The target was UDP-glucose 4-epimerase from Bacteroidota, possibly a single domain of it, with the sequence: MNQIKITALAKDVVRQLQNRHGRLMFHISGGCCDGTQPQCYELGEFRLGEVDIKLGDVCDCAIYTTNDQLAFWKDTELTLDVSPGKGGGFSLEAPLGVRFIMKSSKCALNS

The starting binder was a nanobody (VHH) with the sequence: QVQLVESGGGLVQPGRSLRLSCAASGYTVSSYSSAWYRQAPGKQRELVASIYRSGYTFYADSVKGRFTISRDNGKNTVYLQMNSLKPEDTAVYYCNVDAGSYWGQGTQVTVSS

Predicted structure:
């Protein structure tokens, strides 16, 4: 399993969400460097299927991706961060006015 | 099959109340997050209220204090109680659920004198 890093700001957001919702999970269903935003759910809300593969852990939260995305993520250093904006859909961070992002050593993400 | 059916819309005078219902089938509402969105003519769809699986609720600033989202697991239904309605609340209201991005057909709410 890759060790997934986390920034101090993202860790604070994860702690807030854990206090509010309990155990969490993340899922990354698509993306390239520009569109990669993990979705944050309560553990058990997102139903994992055969296409879903565990990518790693951060703050005791499992991070999943799909089997067709695994090659993109597997051999890179990954960092979970937050940025201003609203998380998409039902992602748990959206009410806090932020969105989770996954930074990869494979992509030189600047903004 | 997942289906969402909104109801409870109508024409009302400013200051009155309406209760919208989103009847769900094909899944259990208590196991997923649900939301109400609205879209006025010529405007983008906007989030009105959410209820997360945990029970935590979130409201847009424009409706906070006037609208209440809730659910009834026995009826498998999500509600939006809309009090103190304003003309600015005029829109088609949509129910949405996190179980695969399903949407209902919408129900029209019109607030005018």
């Amino acid at each position: 399993m890759n060790q997934i890093k986390i920034t101090a700001l993202a860790k604070d957001v994860v702690r807030q969400l854990q206090n509010r919702h309990g155990r969490l999970m993340f899922h990354i269903s698509g993306g390239c460097c520009d569109g990669t935003q993990p979705q944050c759910y309560e553990l058990g809300e997102f139903r994992l299927g055969e296409v879903d593969i565990k990518l790693g852990d951060v703050c005791d939260c499992a991070i999943y991706t799909t089997n067709d995305q695994l090659a993109f993520w597997k051999d890179t250093e990954l960092t979970l961060d937050v940025s201003p904006g609203k998380g998409g859909g039902f992602s748990l961070e959206a009410p806090l006015g932020v969105r989770f992002i996954m930074k990869s050593s494979k992509c030189a993400l600047n903004s | 099959q997942v289906q969402l059916v909104e109801s409870g819309g109508g024409l009302v005078q400013p200051g009155r109340s309406l209760r919208l219902s989103c009847a769900a089938s094909g899944y259990t509402v208590s196991s997923y997050s649900s939301a109400w969105y609205r879209q006025a003519p010529g405007k983008q769809r906007e989030l009105v209220a959410s209820i997360y699986r945990s029970g935590y609720t979130f409201y847009a600033d424009s409706v906070k204090g006037r609208f209440t989202i809730s659910r009834d697991n026995g009826k498998n239904t999500v509600y939006l109680q809309m009090n103190s309605l304003k003309p600015e609340d005029t829109a088609v209201y949509y129910c949405n659920v996190d179980a695969g991005s399903y949407w209902g057909q919408g129900t029209q709410v019109t607030v005018s004198s």

Residues are numbered sequentially along each chain, not by an antibody scheme. All structures and outcomes described here were computed, and none came from a binding measurement.

The site on the target combined a polar patch (Arg20, His21, Glu42 and Glu45) with a hydrophobic stretch (Phe90 and Leu92 in a loop, Pro95 in a helix). In the starting model, the binder's CDR2 covered the surface formed by Arg20, His21, Glu42, Leu92 and Pro95. Binder Ser33 and Ala35 in CDR1, with Asn96 and Asp98 in CDR3, surrounded target Phe90. Each candidate was made from, and compared with, the best design so far, called the working design.

## Candidate 1: T57I/D98Q

T57I/D98Q, in CDR2 and CDR3, came out ahead in the prediction and became the working design. Binder Asp98 had rested against target Phe90 with its negative charge near target Glu45, whereas neutral Gln98 only grazed them. Position 57 had no persistent target contact before or after, and binder Arg53 lost a hydrogen bond to the backbone of target Gly44. Relief of charge repulsion was a plausible explanation, although neither substitution was tested alone.

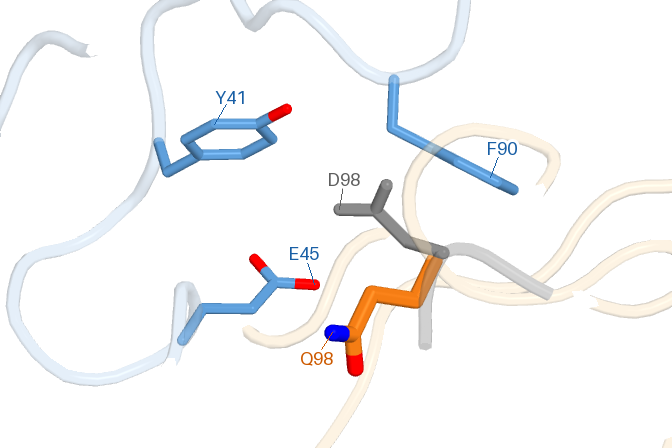
D98Q, with the old side chain in gray, the new one in orange, and target Tyr41, Glu45 and Phe90 in blue. The close-ups each come from a single predicted structure, whose polar contacts are dashed; some don't hold up in repeat predictions, and the text doesn't count them.

## Candidate 2: A35N/N96S

A35N/N96S, in CDR1 and CDR3, gave a predicted loss and was dropped. Both positions still touched target Phe90, now joined by binder Tyr37 and Trp103. However, binder Ser33 left that ring and switched a hydrogen bond from target Glu45 to Glu42, while binder Tyr52 parted from target Pro95. The pair appeared to have shifted the fit unfavorably.

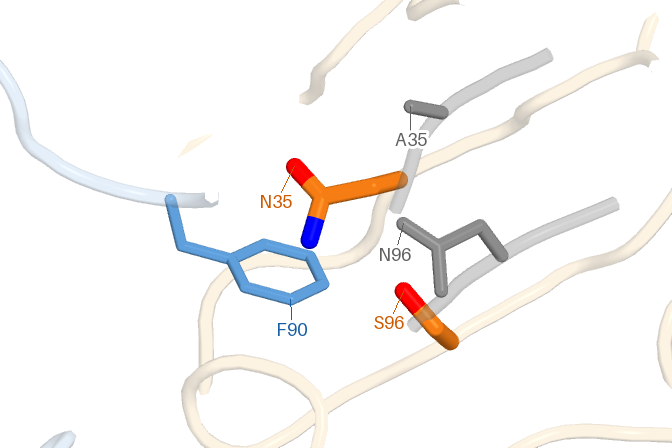
A35N/N96S beside target Phe90.

## Candidate 3: Y32N/Y52V

With Y32N/Y52V, in CDR1 and CDR2, the binder fell far behind in the prediction, and the pair was discarded. Binder Tyr32 had only brushed target Glu45 and Arg47, but Tyr52 had lain against target His21, Phe90, Leu92 and Pro95. The variant could not be placed reliably on the target. Valine was probably too short to span that surface, though a cost at position 32 could not be excluded.

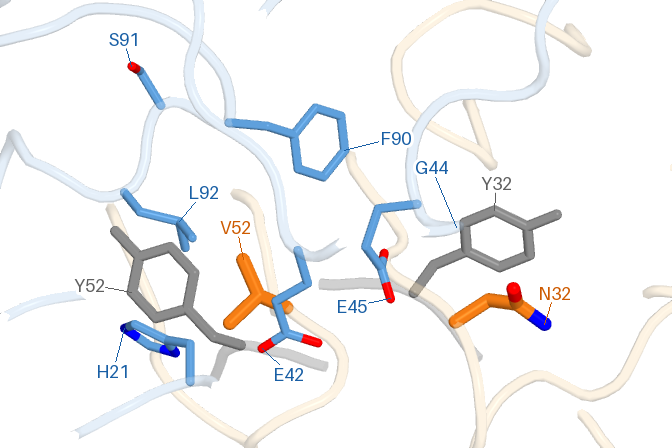
Y32N/Y52V with nearby target residues, including His21, Glu45, Phe90 and Leu92.

## Candidate 4: Q98F

Q98F in CDR3 produced a large predicted loss and was not kept. Binder Gln98 had lightly touched target Glu45 and Phe90, and with phenylalanine no dependable binding arrangement emerged. An aromatic partner for Phe90 might seem attractive, but a rigid ring may have been too bulky here.

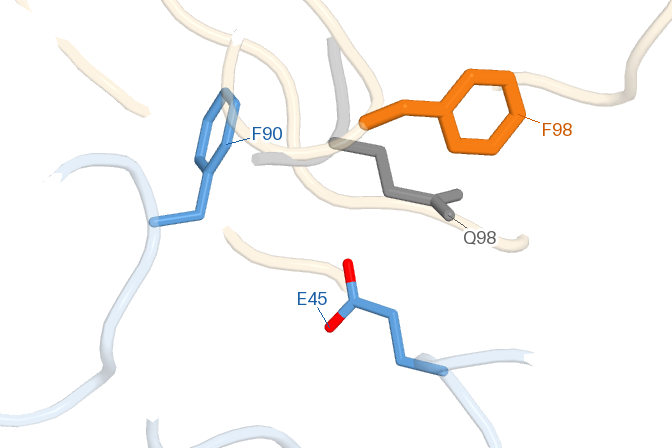
Q98F laid onto the earlier design's pose, with target Glu45 and Phe90.

## Candidate 5: S54H

The CDR2 substitution S54H came out far behind in the prediction, so serine stayed. Binder Ser54 had nestled against target His21 and hydrogen-bonded to it and to target Glu42, also engaging Glu42 through its backbone. The variant's placement was uncertain, suggesting that an imidazole could not stand in for a small hydroxyl group in this polar network.

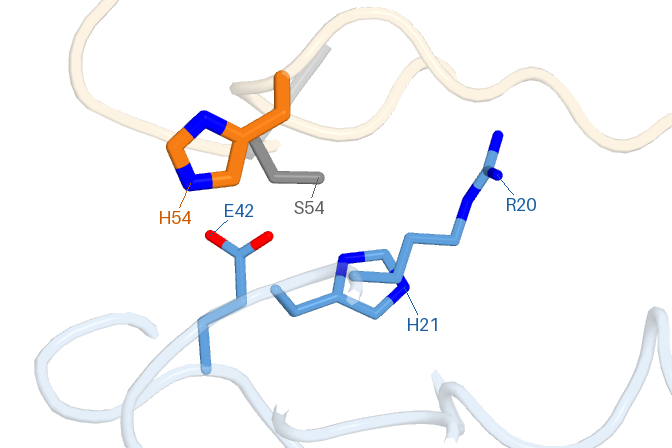
S54H with target Arg20, His21 and Glu42.

## Candidate 6: R53K

R53K in CDR2 left the prediction essentially unchanged, and arginine was retained. Lysine preserved the contacts with target Glu42 and Glu45 but lacked arginine's hydrogen bond to the backbone of target Leu43. A long, positive side chain beside the glutamates seemed to matter more than that bond.

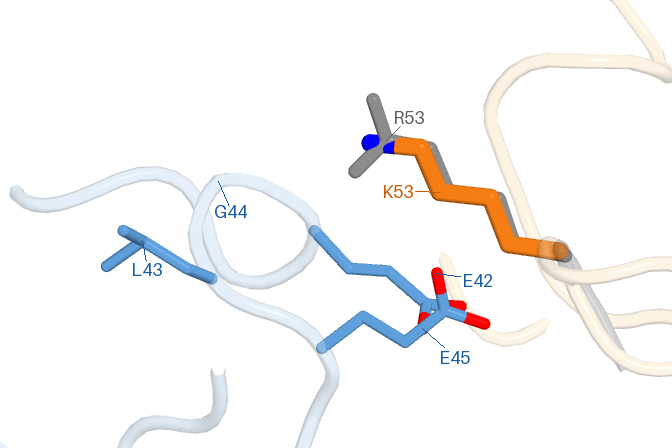
R53K with target Glu42, Leu43, Gly44 and Glu45.

## Candidate 7: S101N

A predicted gain followed S101N in CDR3, which entered the working design. Neither serine nor asparagine made lasting contact with the target, so the contacts did not explain the improvement.

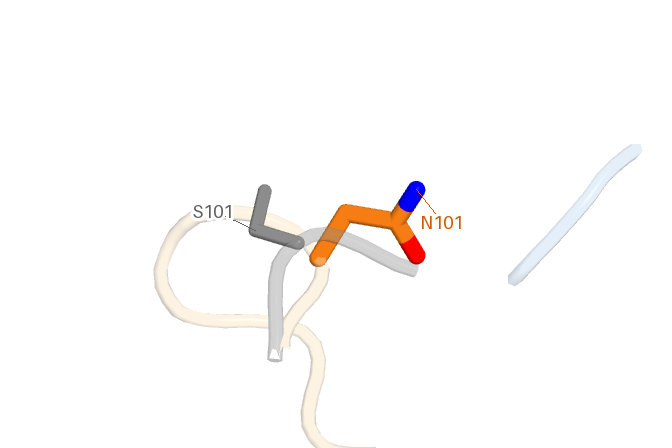
S101N, with no target residue near enough to be drawn.

## Candidate 8: Q98H

Q98H in CDR3 led to a large predicted loss and was set aside. In the current working design, Gln98 lay against target Tyr41, Glu45 and Phe90. Histidine kept the aromatic contacts and added a hydrogen bond to the Phe90 backbone, but no longer met Glu45. Together with Q98F, this suggested that rings suited the position poorly, even when they offered a new bond.

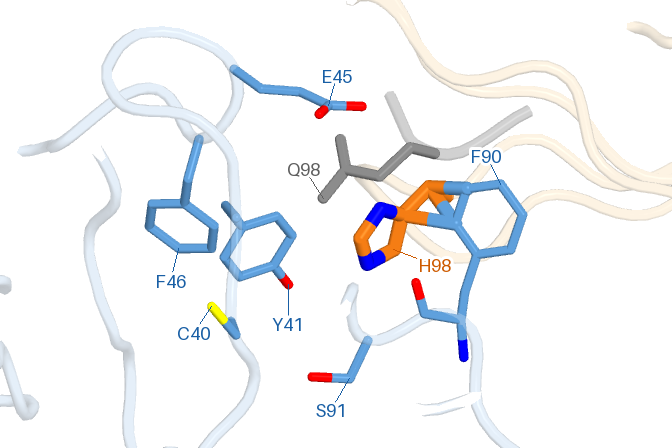
Q98H with surrounding target residues, including Tyr41, Glu45 and Phe90.

## Candidate 9: F58N

F58N in CDR2 finished about level with the working design in the prediction and was not adopted. Asparagine touched target Pro95, as phenylalanine had, so this contact apparently did not require an aromatic ring.

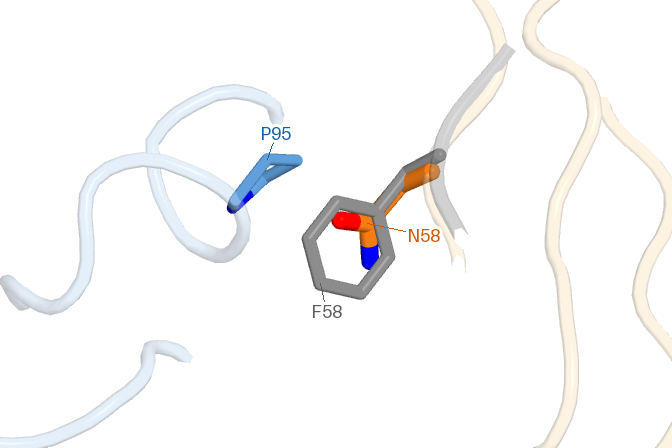
F58N beside target Pro95.

## Candidate 10: Y56D

Y56D in CDR2 put the binder far behind in the prediction and was rejected. Binder Tyr56 had hydrogen-bonded to target Arg20 and lain across Arg20, His21 and Pro95. Aspartate replaced all this with a salt bridge to Arg20. Other new contacts included a salt bridge between binder Asp61 and target Lys86, but binder Tyr52 and Ser54 no longer pressed against target His21, nor binder Arg53 against target Glu45. Charge pairing apparently could not make up for the tyrosine's broad surface.

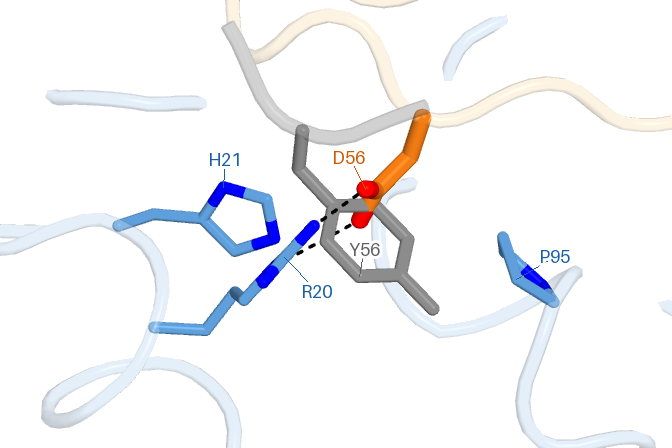
Y56D with target Arg20, His21 and Pro95.

## Candidate 11: A35F/F58W

The result of A35F/F58W, in CDR1 and CDR2, was a large predicted loss, and neither substitution was kept. Binder Phe35 still met target Phe90, and Trp58 still met target Pro95. Binder Ser33 lost its contact with Phe90, while binder Arg53 left target Glu45 and bonded to the backbone of target Leu43. Crowding around Phe90 was plausible, but the effects of the two enlargements could not be separated.

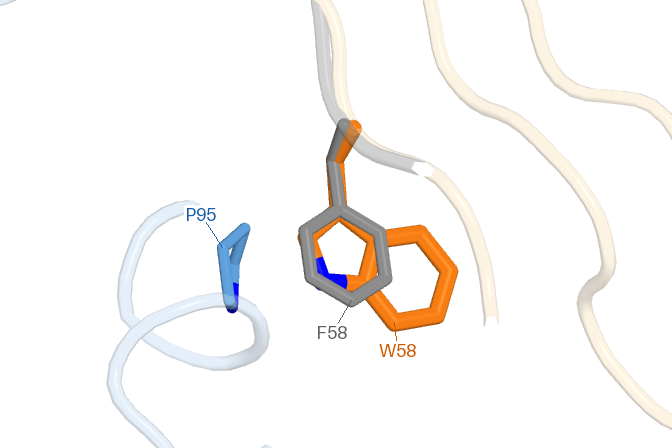
F58W beside target Pro95.

## Candidate 12: R53S/Q98G

R53S/Q98G, in CDR2 and CDR3, came out far behind in the prediction and went no further. Binder Arg53 had contacted target Glu42 and Glu45, and Gln98 had contacted target Tyr41, Glu45 and Phe90. No well-defined complex was obtained after both were shortened. The loss of positive charge, of contact surface or of loop rigidity could each have contributed.

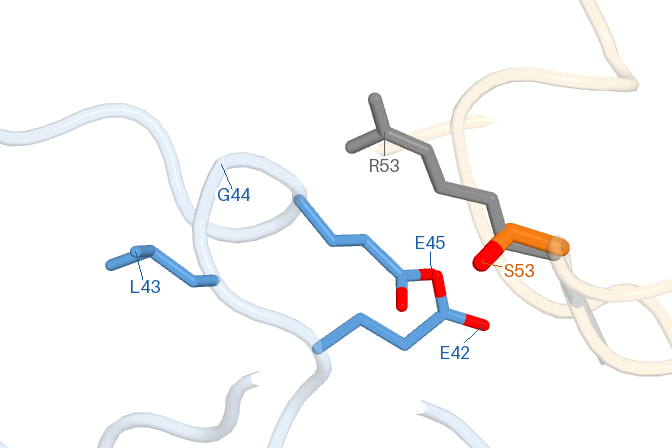
R53S laid onto the earlier design's pose, with target Glu42, Leu43, Gly44 and Glu45.

## Candidate 13: N96M

For N96M in CDR3, the predicted loss was large, and asparagine remained. Methionine kept the contact with target Phe90, binder Ser50 also reached that ring, and binder Arg53 gained hydrogen bonds to target Glu42 and Leu43. These added contacts did not account for the loss, though a longer, nonpolar side chain may have fitted less well.

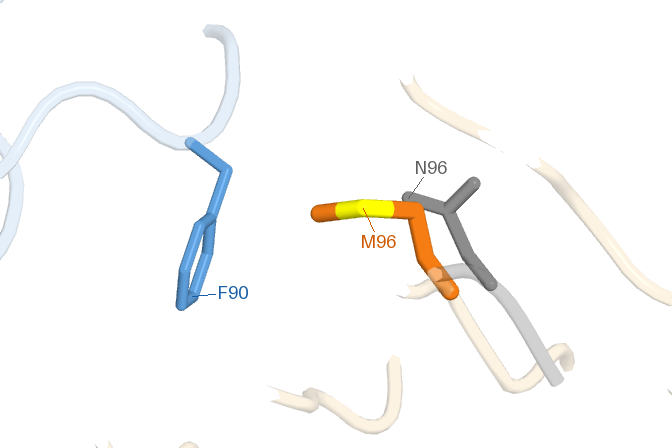
N96M beside target Phe90.

## Candidate 14: Y56K

Y56K in CDR2 trailed far behind the working design in the prediction and was discarded. Tyrosine had engaged target Arg20, His21 and Pro95, whereas the lysine variant had no trustworthy placement. Repulsion from Arg20 may have contributed, but because aspartate had also fared badly, loss of the phenolic ring was the simpler shared explanation.

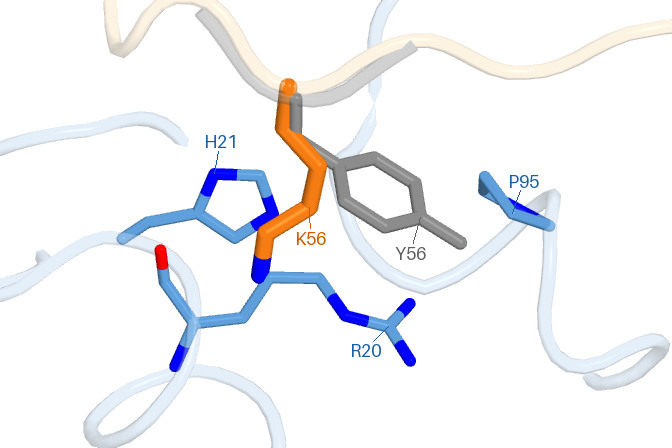
Y56K laid onto the earlier design's pose, with target Arg20, His21 and Pro95.

## Candidate 15: S34N/Y52A

S34N/Y52A, in CDR1 and CDR2, brought a large predicted loss and was not carried forward. Binder Ser34 had only skimmed target Phe90, while Tyr52 had linked target His21 with the hydrophobic stretch. The variant's binding mode was unresolved. As in candidate 3, removal of Tyr52 was the likelier cause, but a second substitution again prevented firm attribution.

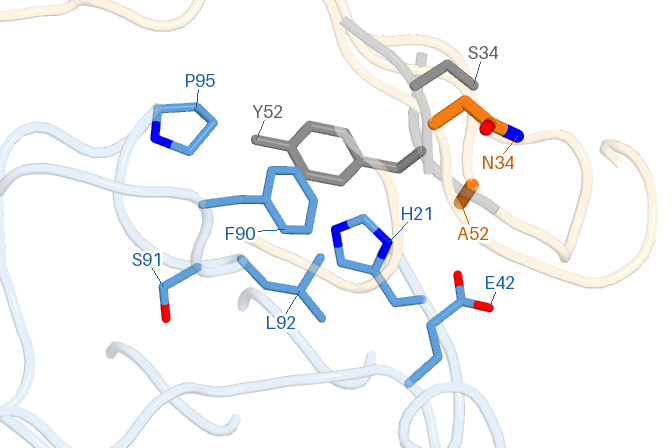
S34N/Y52A with nearby target residues, including His21, Phe90, Leu92 and Pro95.

## Candidate 16: F58Y/Q98N

F58Y/Q98N, in CDR2 and CDR3, came out ahead in the prediction, and both substitutions joined the working design. Binder Tyr58 stayed against target Pro95 and added a hydrogen bond to target Lys86. The shorter Asn98 gave up target Tyr41, kept Glu45 and Phe90, and formed a hydrogen bond to Glu45. Each conservative change added a polar interaction with little change in bulk, and either or both could have supplied the gain.

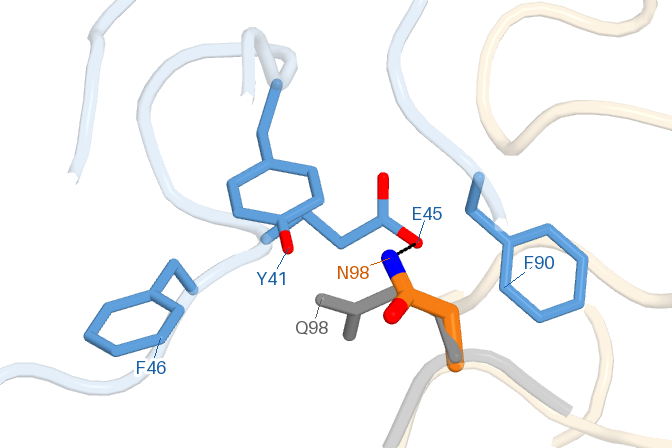
Q98N with target Tyr41, Glu45, Phe46 and Phe90.

## Candidate 17: A99L

A99L in CDR3 yielded a predicted gain and was kept. Alanine had made no sustained target contact, whereas leucine reached target Arg47, probably resting along the nonpolar part of its side chain. Binder Arg53 also regained its hydrogen bond to the backbone of target Leu43.

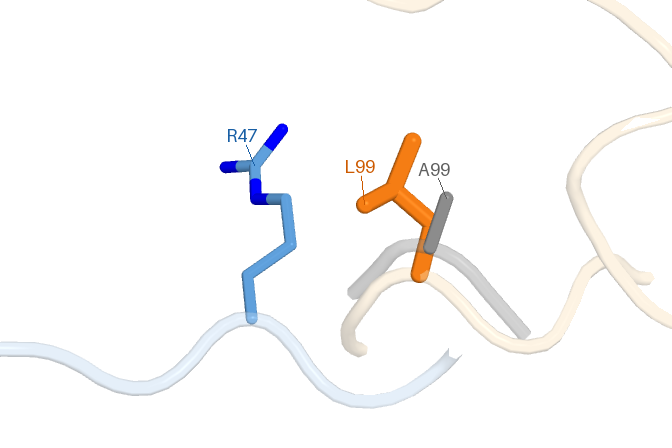
A99L beside target Arg47.

## The final design

Candidate 17 was the best design overall, carrying T57I/F58Y/D98N/A99L/S101N relative to the start. It came out far ahead of the starting nanobody in the prediction, with a confidently modelled interface.

Its sequence was: QVQLVESGGGLVQPGRSLRLSCAASGYTVSSYSSAWYRQAPGKQRELVASIYRSGYIYYADSVKGRFTISRDNGKNTVYLQMNSLKPEDTAVYYCNVNLGNYWGQGTQVTVSS

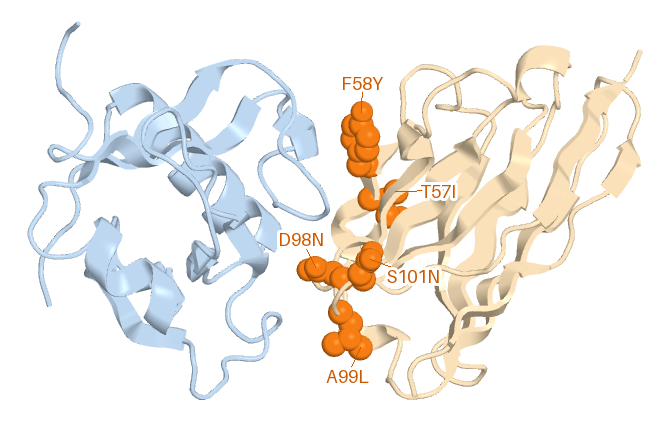
The whole final complex, with the target in pale blue, the binder in pale orange and the side chains that differ from the start as orange spheres.

## What the predictions favored

The predictions favored a CDR2 with tyrosines at 52 and 56, spread over target Arg20, His21, Leu92 and Pro95, although position 52 was only changed alongside other substitutions. Between them, they favored a small hydrogen-bonding serine at 54 and a long, positive residue at 53, either arginine or lysine, beside target Glu42 and Glu45. Binder position 58 was more tolerant. Tyrosine there reached target Lys86, though its hydrogen bond did not persist in the final model.

Around target Phe90, the preferred binder residues were compact: Ser33, Ala35, Asn96 and a neutral amide at 98, with Ser33 and Asn98 also hydrogen-bonding to target Glu45. Leucine at 99 extended the interface toward target Arg47, and asparagine at 101 helped for no evident reason.

On this computed evidence, the binder changes to avoid were rings at 54 or 98, methionine at 96 and a charge of either sign at 56. Paired substitutions also argued, less directly, against shrinking 52, enlarging 35, shortening 53 and 98 together, or leaving an acidic residue at 98 next to target Glu45.